Ranking minibinder variants against an HD subdomain phosphohydrolase

The target is a metal-dependent phosphohydrolase, an HD subdomain protein from Actinomycetes.

Target sequence: MGELVERARRVAGSRLAELPRRWAHVQGVAAAAVRIRGHFDVTAGDCLVAAAWTHDIGYGPSVRATGFHPLDGARFVRSQGFPELVVSLVAFHSGATIEAQLRGVQGLSEFSEPDRKLLDALTFCDLTTGPDGTLVSAAVRLGEVLQRYGPDDPVHQAIDLSRDDLLAAVKRVQSWQ

Starting binder: LDVAAFFAGGFTLDNKVSDFIDEVWDEAPDEPPEEIRRKVREGKALARRAARSPEQRARVVSRLDALQRNIEAALRQ

Structure prediction before any mutation:
């Protein structure tokens, strides 16, 4: 629990300070990760919580590069010396592979895909946490995201393609409880 | 939300527009509607200026016009 998680919280808080709503969301995702980490050993649980703190760090103004936050975040987290499991979770969180393909973003091949159970756990934490950090259903959360983008937008299309897989990941995690 | 910071640097304007849309929606419930409208107008102007081709410009403007329509509908409720 100690050093890795505390460092992740501090680094994420520093880089998201200018984005208070994003920071509130991240705090909610981290709290969700703390609640379910008991399904993993101490080391994997620490990585899950650290990834929850850092998963949106790519939105930070000093971190942004390509404008695709899973990639920008993963590159940054690696540069800060975080474990590769944390880096991989940030890179692939919440359907990043399909979204990268539709947006024409290259670079996710720099990272190995993480353990599926851990990725499912992070997906659950992210999709059950609203933009203000409160608990919401994953179906409602995805519906709200779809409303943000017109149907021709590549982000909308990415959500359409990945929705069933993301909801299945959430259902798998719900079955652990 | 610092609109200018969202559009500074980088080669992937389309991706920056996607991030900007997310952040506008994240802020909208807790900001005055006039501030959200101003930020969307500013984002459109910045994205139009940052585009490197007529095709990219048309695409990002179309996406931000959709944002404007969708956020206006949400703000009216």
């Amino acid at each position: 629990m100690g050093e890795l998680v505390e460092r992740a919280r501090r680094v994420a808080g520093s880089r998201l300070a200018e984005l208070p709503r994003r920071w509130a969301h991240v705090q909610g995702v981290a709290a969700a990760a703390v609640r379910i980490r008991g399904h993993f050993d101490v080391t994997a649980g620490d990585c899950l919580v650290a990834a929850a703190w850092t998963h949106d760090i790519g939105y930070g103004p000093s971190v942004r590069a390509t404008g695709f936050h899973p990639l920008d975040g993963a590159r940054f987290v690696r540069s800060q010396g975080f474990p590769e499991l944390v880096v991989s979770l940030v890179a692939f969180h919440s359907g990043a592979t399909i979204e990268a393909q539709l947006r024409g973003v290259q670079g996710l091949s720099e990272f190995s895909e993480p353990d599926r159970k851990l990725l499912d756990a992070l997906t659950f934490c992210d999709l059950t946490t609203g933009p203000d950090g409160t608990l919401v259903s994953a179906a409602v959360r995805l519906g709200e995201v779809l409303q943000r983008y017109g149907p021709d937008d590549p982000v909308h299309q990415a959500i359409d393609l990945s929705r069933d897989d993301l909801l299945a990941a959430v259902k798998r995690v719900q079955s652990w409880q | 939300l610092d609109v200018a910071a969202f559009f500074a640097g980088g080669f992937t304007l389309d991706n920056k527009v996607s991030d900007f849309i997310d952040e506008v929606w994240d802020e909208a419930p807790d900001e005055p509607p006039e501030e959200i409208r101003r930020k969307v107008r500013e984002g459109k102007a910045l994205a139009r200026r940052a585009a490197r081709s007529p095709e990219q410009r048309a695409r990002v403007v179309s996406r931000l016009d959709a944002l404007q329509r969708n956020i206006e509908a949400a703000l009216r409720q």

All structures and binding outcomes here are computed predictions about the interface, and none has been checked by experiment.

Trial 1 makes Ser18Thr in the binder's second helix, and the result is expected to be a stronger binder than the start. Serine only grazes the target's Arg103, Tyr149 and Val155, whereas threonine rests against Arg103 and Tyr149, probably because its extra methyl group fills a small gap. The binder's Trp25 and Glu27 also gain contact with the target's Gln147 and Arg21, respectively. This variant becomes the incumbent, the design on which trials build until another outranks it.

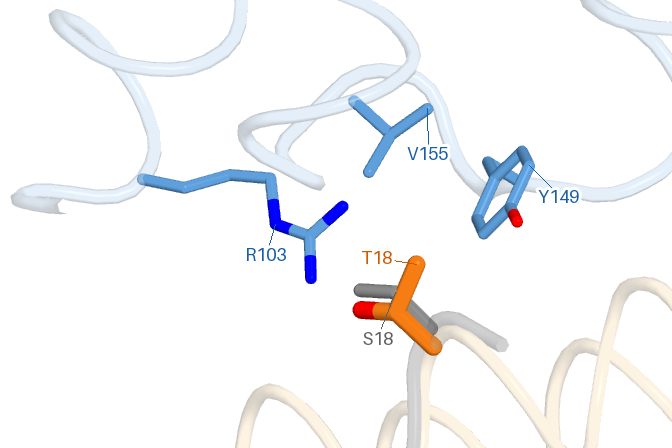
Ser18Thr beside target Arg103, Tyr149 and Val155, with the old side chain gray, the new one orange and target residues blue. Only one of the repeated predictions is pictured each time, with dashes for its possible hydrogen bonds; a bond that most other predictions lack is treated as absent in the text.

Trial 2 pairs Leu67Asn with Asn70Ser in the fourth helix and is expected to give a weaker binder, so neither is kept. Position 67 stays at the fringe of the target's Arg148. Ser70 preserves asparagine's hydrogen bond to the backbone of target Gln147 but loses the packing against that residue. The shorter side chain may be responsible, although replacing a helix-friendly leucine could also matter.

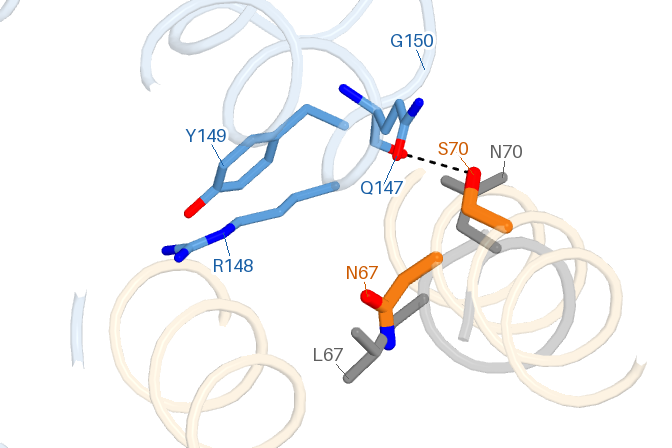
Leu67Asn and Asn70Ser near target Gln147 and Arg148.

Trial 3 combines Glu23Asp and Asn70Asp, and a much weaker binder is expected. In the incumbent, Glu23 lightly brushes the target's Leu19 and Arg22, while Asn70 bonds to the target backbone at Gln147. The variant cannot be placed reliably, so its contacts are unknown. Aspartate lacks asparagine's hydrogen-bond donor, a plausible cause, but the mutations are not tested separately.

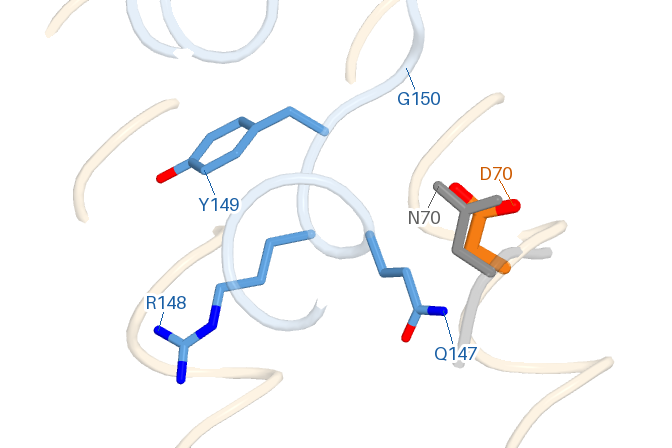
Asn70Asp alongside target residues Gln147 to Gly150.

With Arg63His in the fourth helix, the trial 4 variant is expected to be a weaker binder. Histidine still touches the target's Asp153 but, being shorter and mostly neutral, does not reproduce arginine's salt bridge. Contacts shift elsewhere too: binder Asp22 and Trp25 gain interactions, while Asn15 and Thr18 lose some. The incumbent stands.

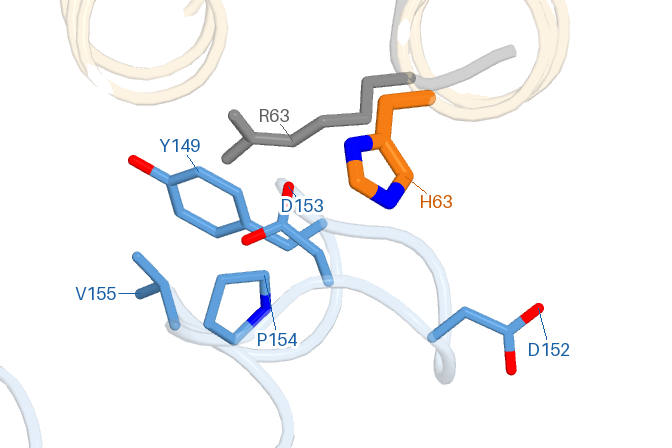
Arg63His with target Tyr149, Asp152 and Asp153.

Trial 5 introduces Ile21Leu in the second helix, for what is expected to be a far weaker binder. Isoleucine lies against the target's Tyr149, and with leucine no trustworthy complex emerges. The two side chains are the same size but branch differently, suggesting that this spot is sensitive to shape.

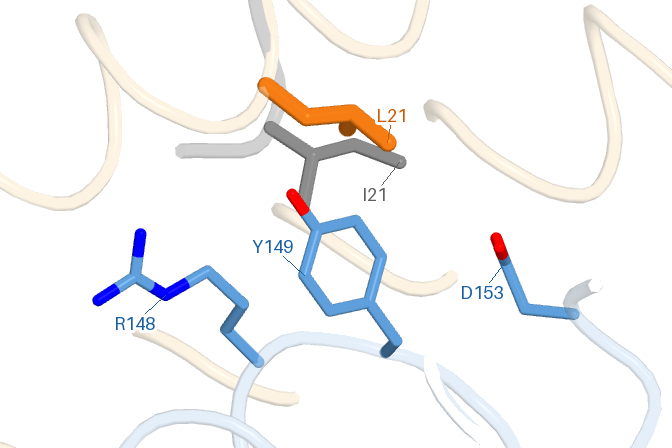
Ile21Leu near target Arg148, Tyr149 and Asp153.

Trp25His, one helical turn along, is trial 6, and it too is expected to make a much weaker binder. Tryptophan spreads over the target's Gln147 and Arg148, whereas the histidine variant has no dependable binding position. Its smaller, more polar ring probably cannot cover those long side chains.

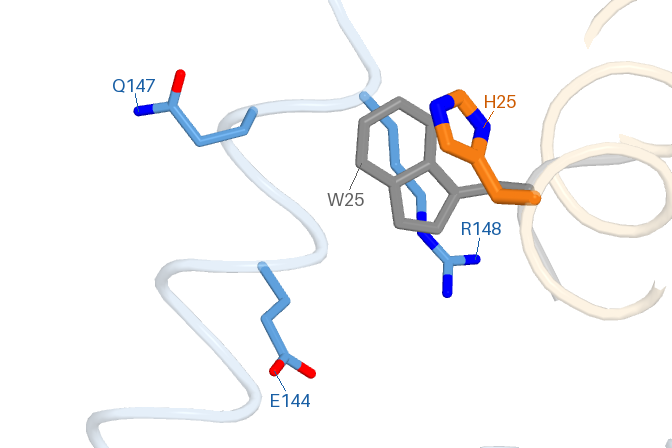
Trp25His with target Glu144, Gln147 and Arg148.

Trial 7 tests Arg63Asn, and the expectation is a far weaker binder. The model offers no reliable complex, and neutral asparagine cannot replace the salt bridge to target Asp153. Together with the histidine result, this suggests that position 63 needs length, positive charge or both.

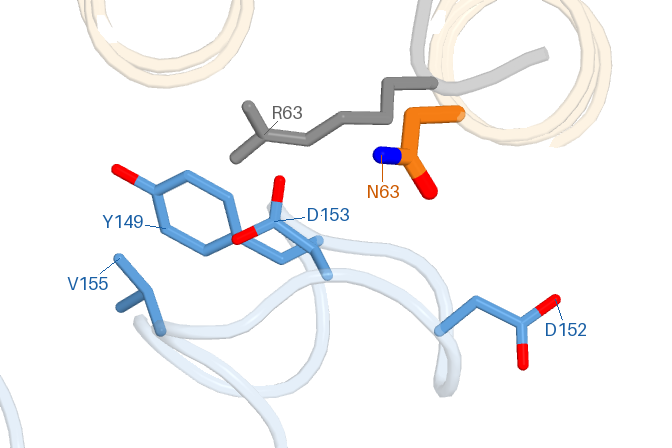
Arg63Asn beside target Tyr149, Asp152 and Asp153.

In trial 8, Asp2Arg and Ile21Leu together are expected to yield a much weaker binder. Asp2 sits in a binder loop without lasting target contact, and Ile21 meets target Tyr149. The variant's placement is again uncertain. Since Ile21Leu alone does similar damage, the charge reversal need not be blamed, though it brings no rescue.

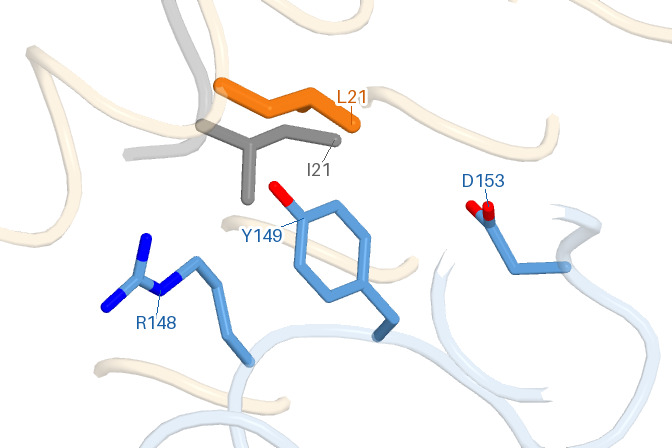
Ile21Leu alongside target Arg148, Tyr149 and Asp153.

Trial 9, Asp22Phe in the second helix, is expected to produce a far weaker binder. Aspartate forms a salt bridge with the target's Arg148 and a hydrogen bond with its Tyr149. Phenylalanine's side chain can do neither, and its bulk may crowd this polar site, although no credible complex is available to inspect.

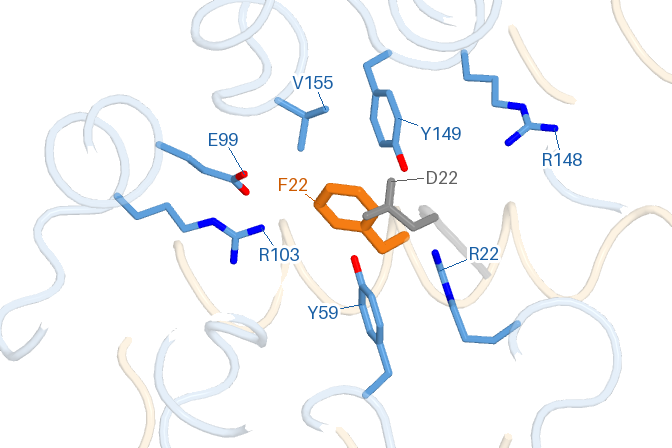
Asp22Phe among target Arg22, Tyr59, Arg148 and Tyr149.

Trial 10 makes Asp30Ser farther along that helix, and this variant is expected to be a weaker binder. Aspartate lies against the target's Arg21 and pairs with its charge, while serine hardly reaches it. The lost salt bridge is the likely cost. The incumbent still carries only Ser18Thr.

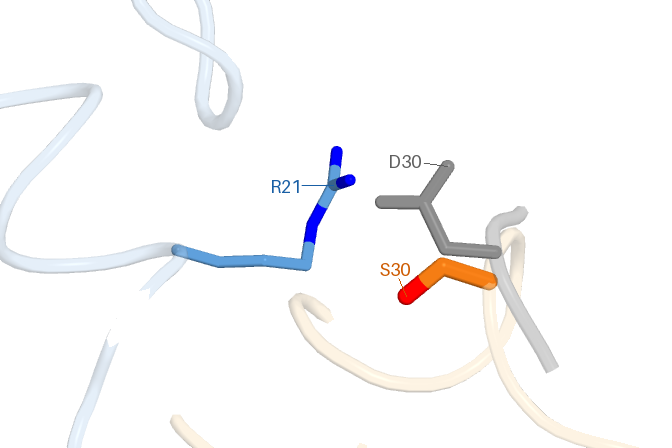
Asp30Ser next to target Arg21.

Trial 11 joins Thr12Pro, in a binder loop, with Asp19Met in the second helix. The result is expected to be a much stronger binder and becomes the incumbent. Proline settles against the target's Thr66, which threonine only skims, and may also stiffen the loop. Methionine gives up a salt bridge to target Arg64 but extends the packing from Tyr59 alone to Tyr59, Arg64 and Gly67. Arginine has a hydrocarbon stem as well as a charged tip, so a flexible nonpolar partner can suit it. Either mutation, or both, could supply the gain.

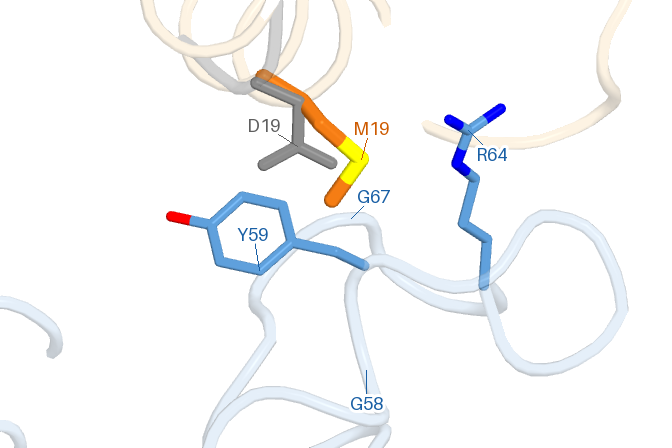
Asp19Met with target Tyr59, Arg64 and Gly67.

Trial 12 brings Pro29Asp in the second helix and Asn70Glu in the fourth; a weaker binder is expected, and both are dropped. Asp29 forms a salt bridge with the target's Arg21, which proline scarcely contacts. Glu70, however, loses the hydrogen bond to the backbone of target Gln147, and binder Trp25 loses its bond to target Glu144. These losses may outweigh the new charge pair.

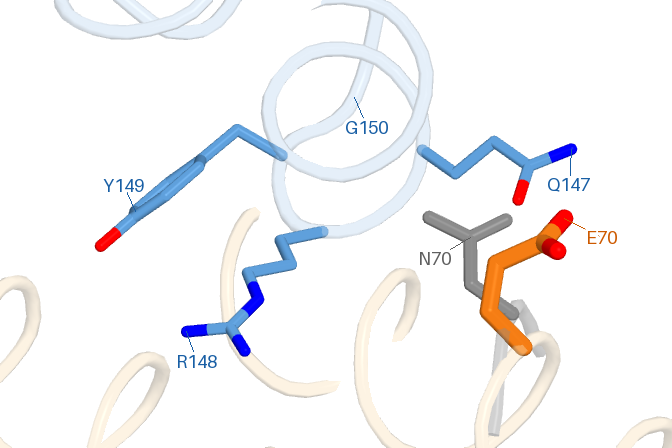
Asn70Glu beside target residues Gln147 to Gly150.

Asn15Asp, early in the second helix, is expected to leave binding about unchanged in trial 13. Both residues lie against the target's Gly67. Aspartate turns a hydrogen bond with target Arg103 into a salt bridge but gives up the bond to the Thr66 backbone, apparently an even trade. The incumbent keeps Asn15.

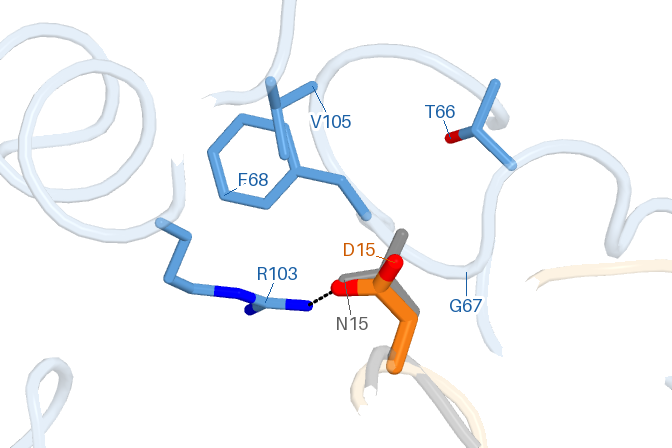
Asn15Asp near target Thr66, Gly67 and Arg103.

Trial 14 combines Glu23Leu and Leu67Phe, giving a new incumbent that is expected to be a far stronger binder. Leu23 nestles against the target's Leu19 and Tyr59, a largely nonpolar patch that glutamate only brushes. Nearby, binder Asp22 gains packing against Tyr59. Binder Asp26 gains contact with target Arg21 and escapes the like charge of Glu144, while losing its salt bridge to Arg148. Phe67, like the leucine before it, makes only glancing contact with target Arg148. The contacts point toward position 23, but no variant isolates its effect.

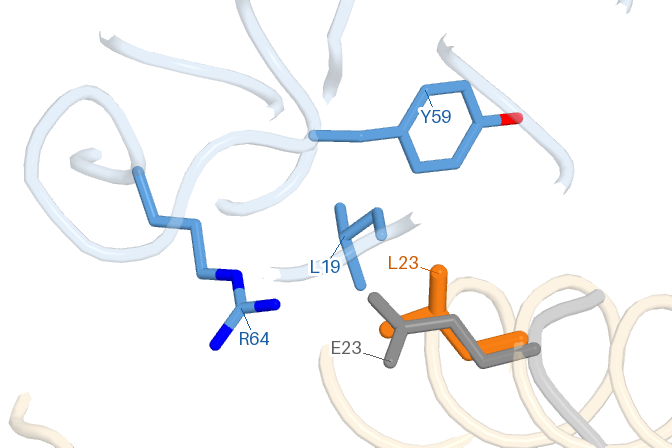
Glu23Leu with target Leu19, Tyr59 and Arg64.

In trial 15, Asn15Tyr comes with Ala66Asn in the fourth helix, and the variant is expected to be a much weaker binder. Tyrosine stays against the target's Gly67, adds packing with Arg103 and Val105, and bonds to the Arg103 backbone in place of asparagine's bonds to Thr66 and Arg103. Binder Thr18 gains a hydrogen bond to Arg103, while binder Pro12 slips off Thr66. Position 66 remains at the edge of target Gly150. These contacts do not explain so large a drop, and neither mutation is kept.

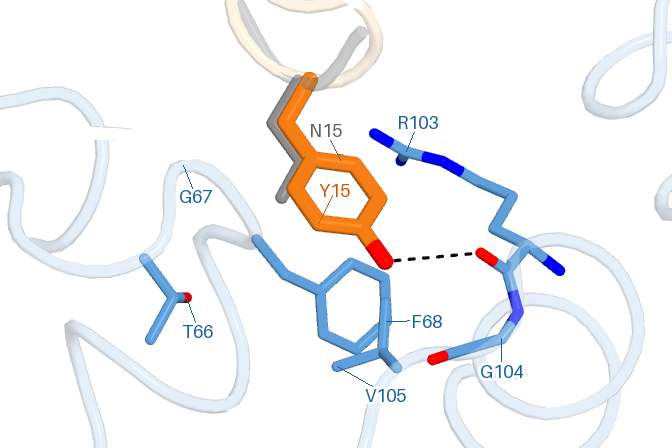
Asn15Tyr among target Thr66, Gly67, Arg103 and Val105.

Trial 16 makes Asn15Gln and Asp30Glu, and binding is expected to be about as strong as before, so the incumbent stays. Gln15 still meets the target's Gly67 and bonds to Arg103, now including its backbone, but loses the bond to Thr66. Glu30 retains the salt bridge to target Arg21 and adds packing there. Binder Phe11 and Pro12 lose contact with target Ala65 and Thr66, respectively. Each mutation lengthens a side chain while preserving its chemistry, which may be why the pair is tolerated.

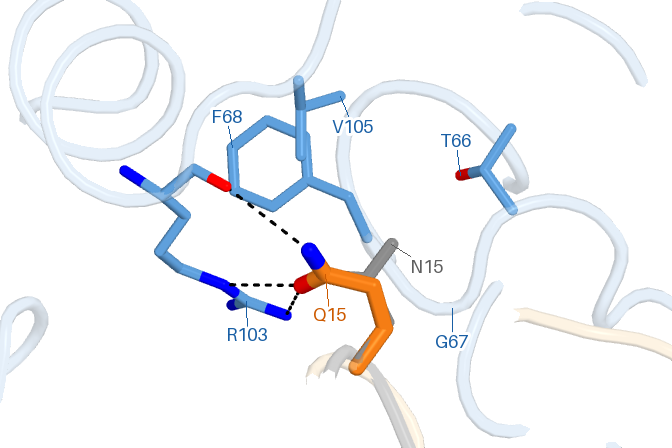
Asn15Gln beside target Thr66, Gly67 and Arg103.

The best design overall is that of trial 14, carrying Thr12Pro, Ser18Thr, Asp19Met, Glu23Leu and Leu67Phe. Its interface is modelled with confidence, and it is expected to be a much stronger binder than the start.

Final binder: LDVAAFFAGGFPLDNKVTMFIDLVWDEAPDEPPEEIRRKVREGKALARRAARSPEQRARVVSRLDAFQRNIEAALRQ

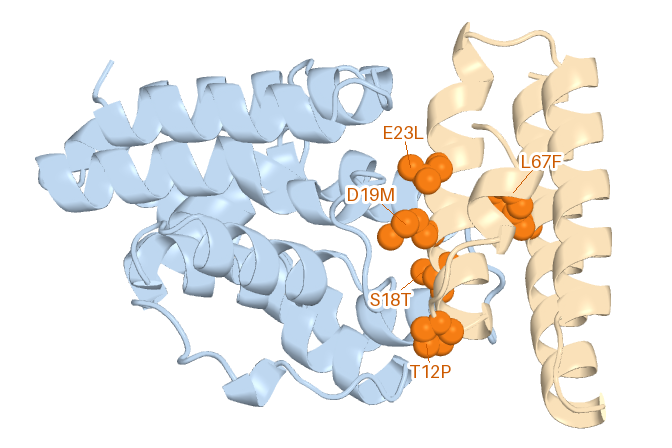
The whole final complex, with the target pale blue, the binder pale orange and side chains that differ from the start as orange spheres.

The predictions favor an interface carried by close-fitting side chains on the binder's second helix: threonine at 18 against the target's Arg103 and Tyr149, isoleucine at 21 against Arg148 and Tyr149, and tryptophan at 25 over Gln147 and Arg148. They also favor nonpolar residues at 19 and 23 around target Tyr59, and proline at 12 against Thr66, though that evidence comes from paired mutations. The binder's Phe6 and Phe11, never varied, cover the target loop from Arg64 to Gly67.

Around this packing, the predictions favor acidic residues at binder positions 22 and 30, facing the target's Arg148 and Arg21, with the unvaried Asp26 meeting target Arg22. On the fourth helix they prefer arginine at 63 for target Asp153 and, less certainly, asparagine at 70 for the Gln147 backbone. Position 15 accepts asparagine, aspartate or glutamine. The changes to avoid are leucine at 21, a bulky nonpolar ring at 22, a smaller ring at 25 and loss of charge at 30 or 63, with tyrosine at 15 and acidic residues at 70 also suspect.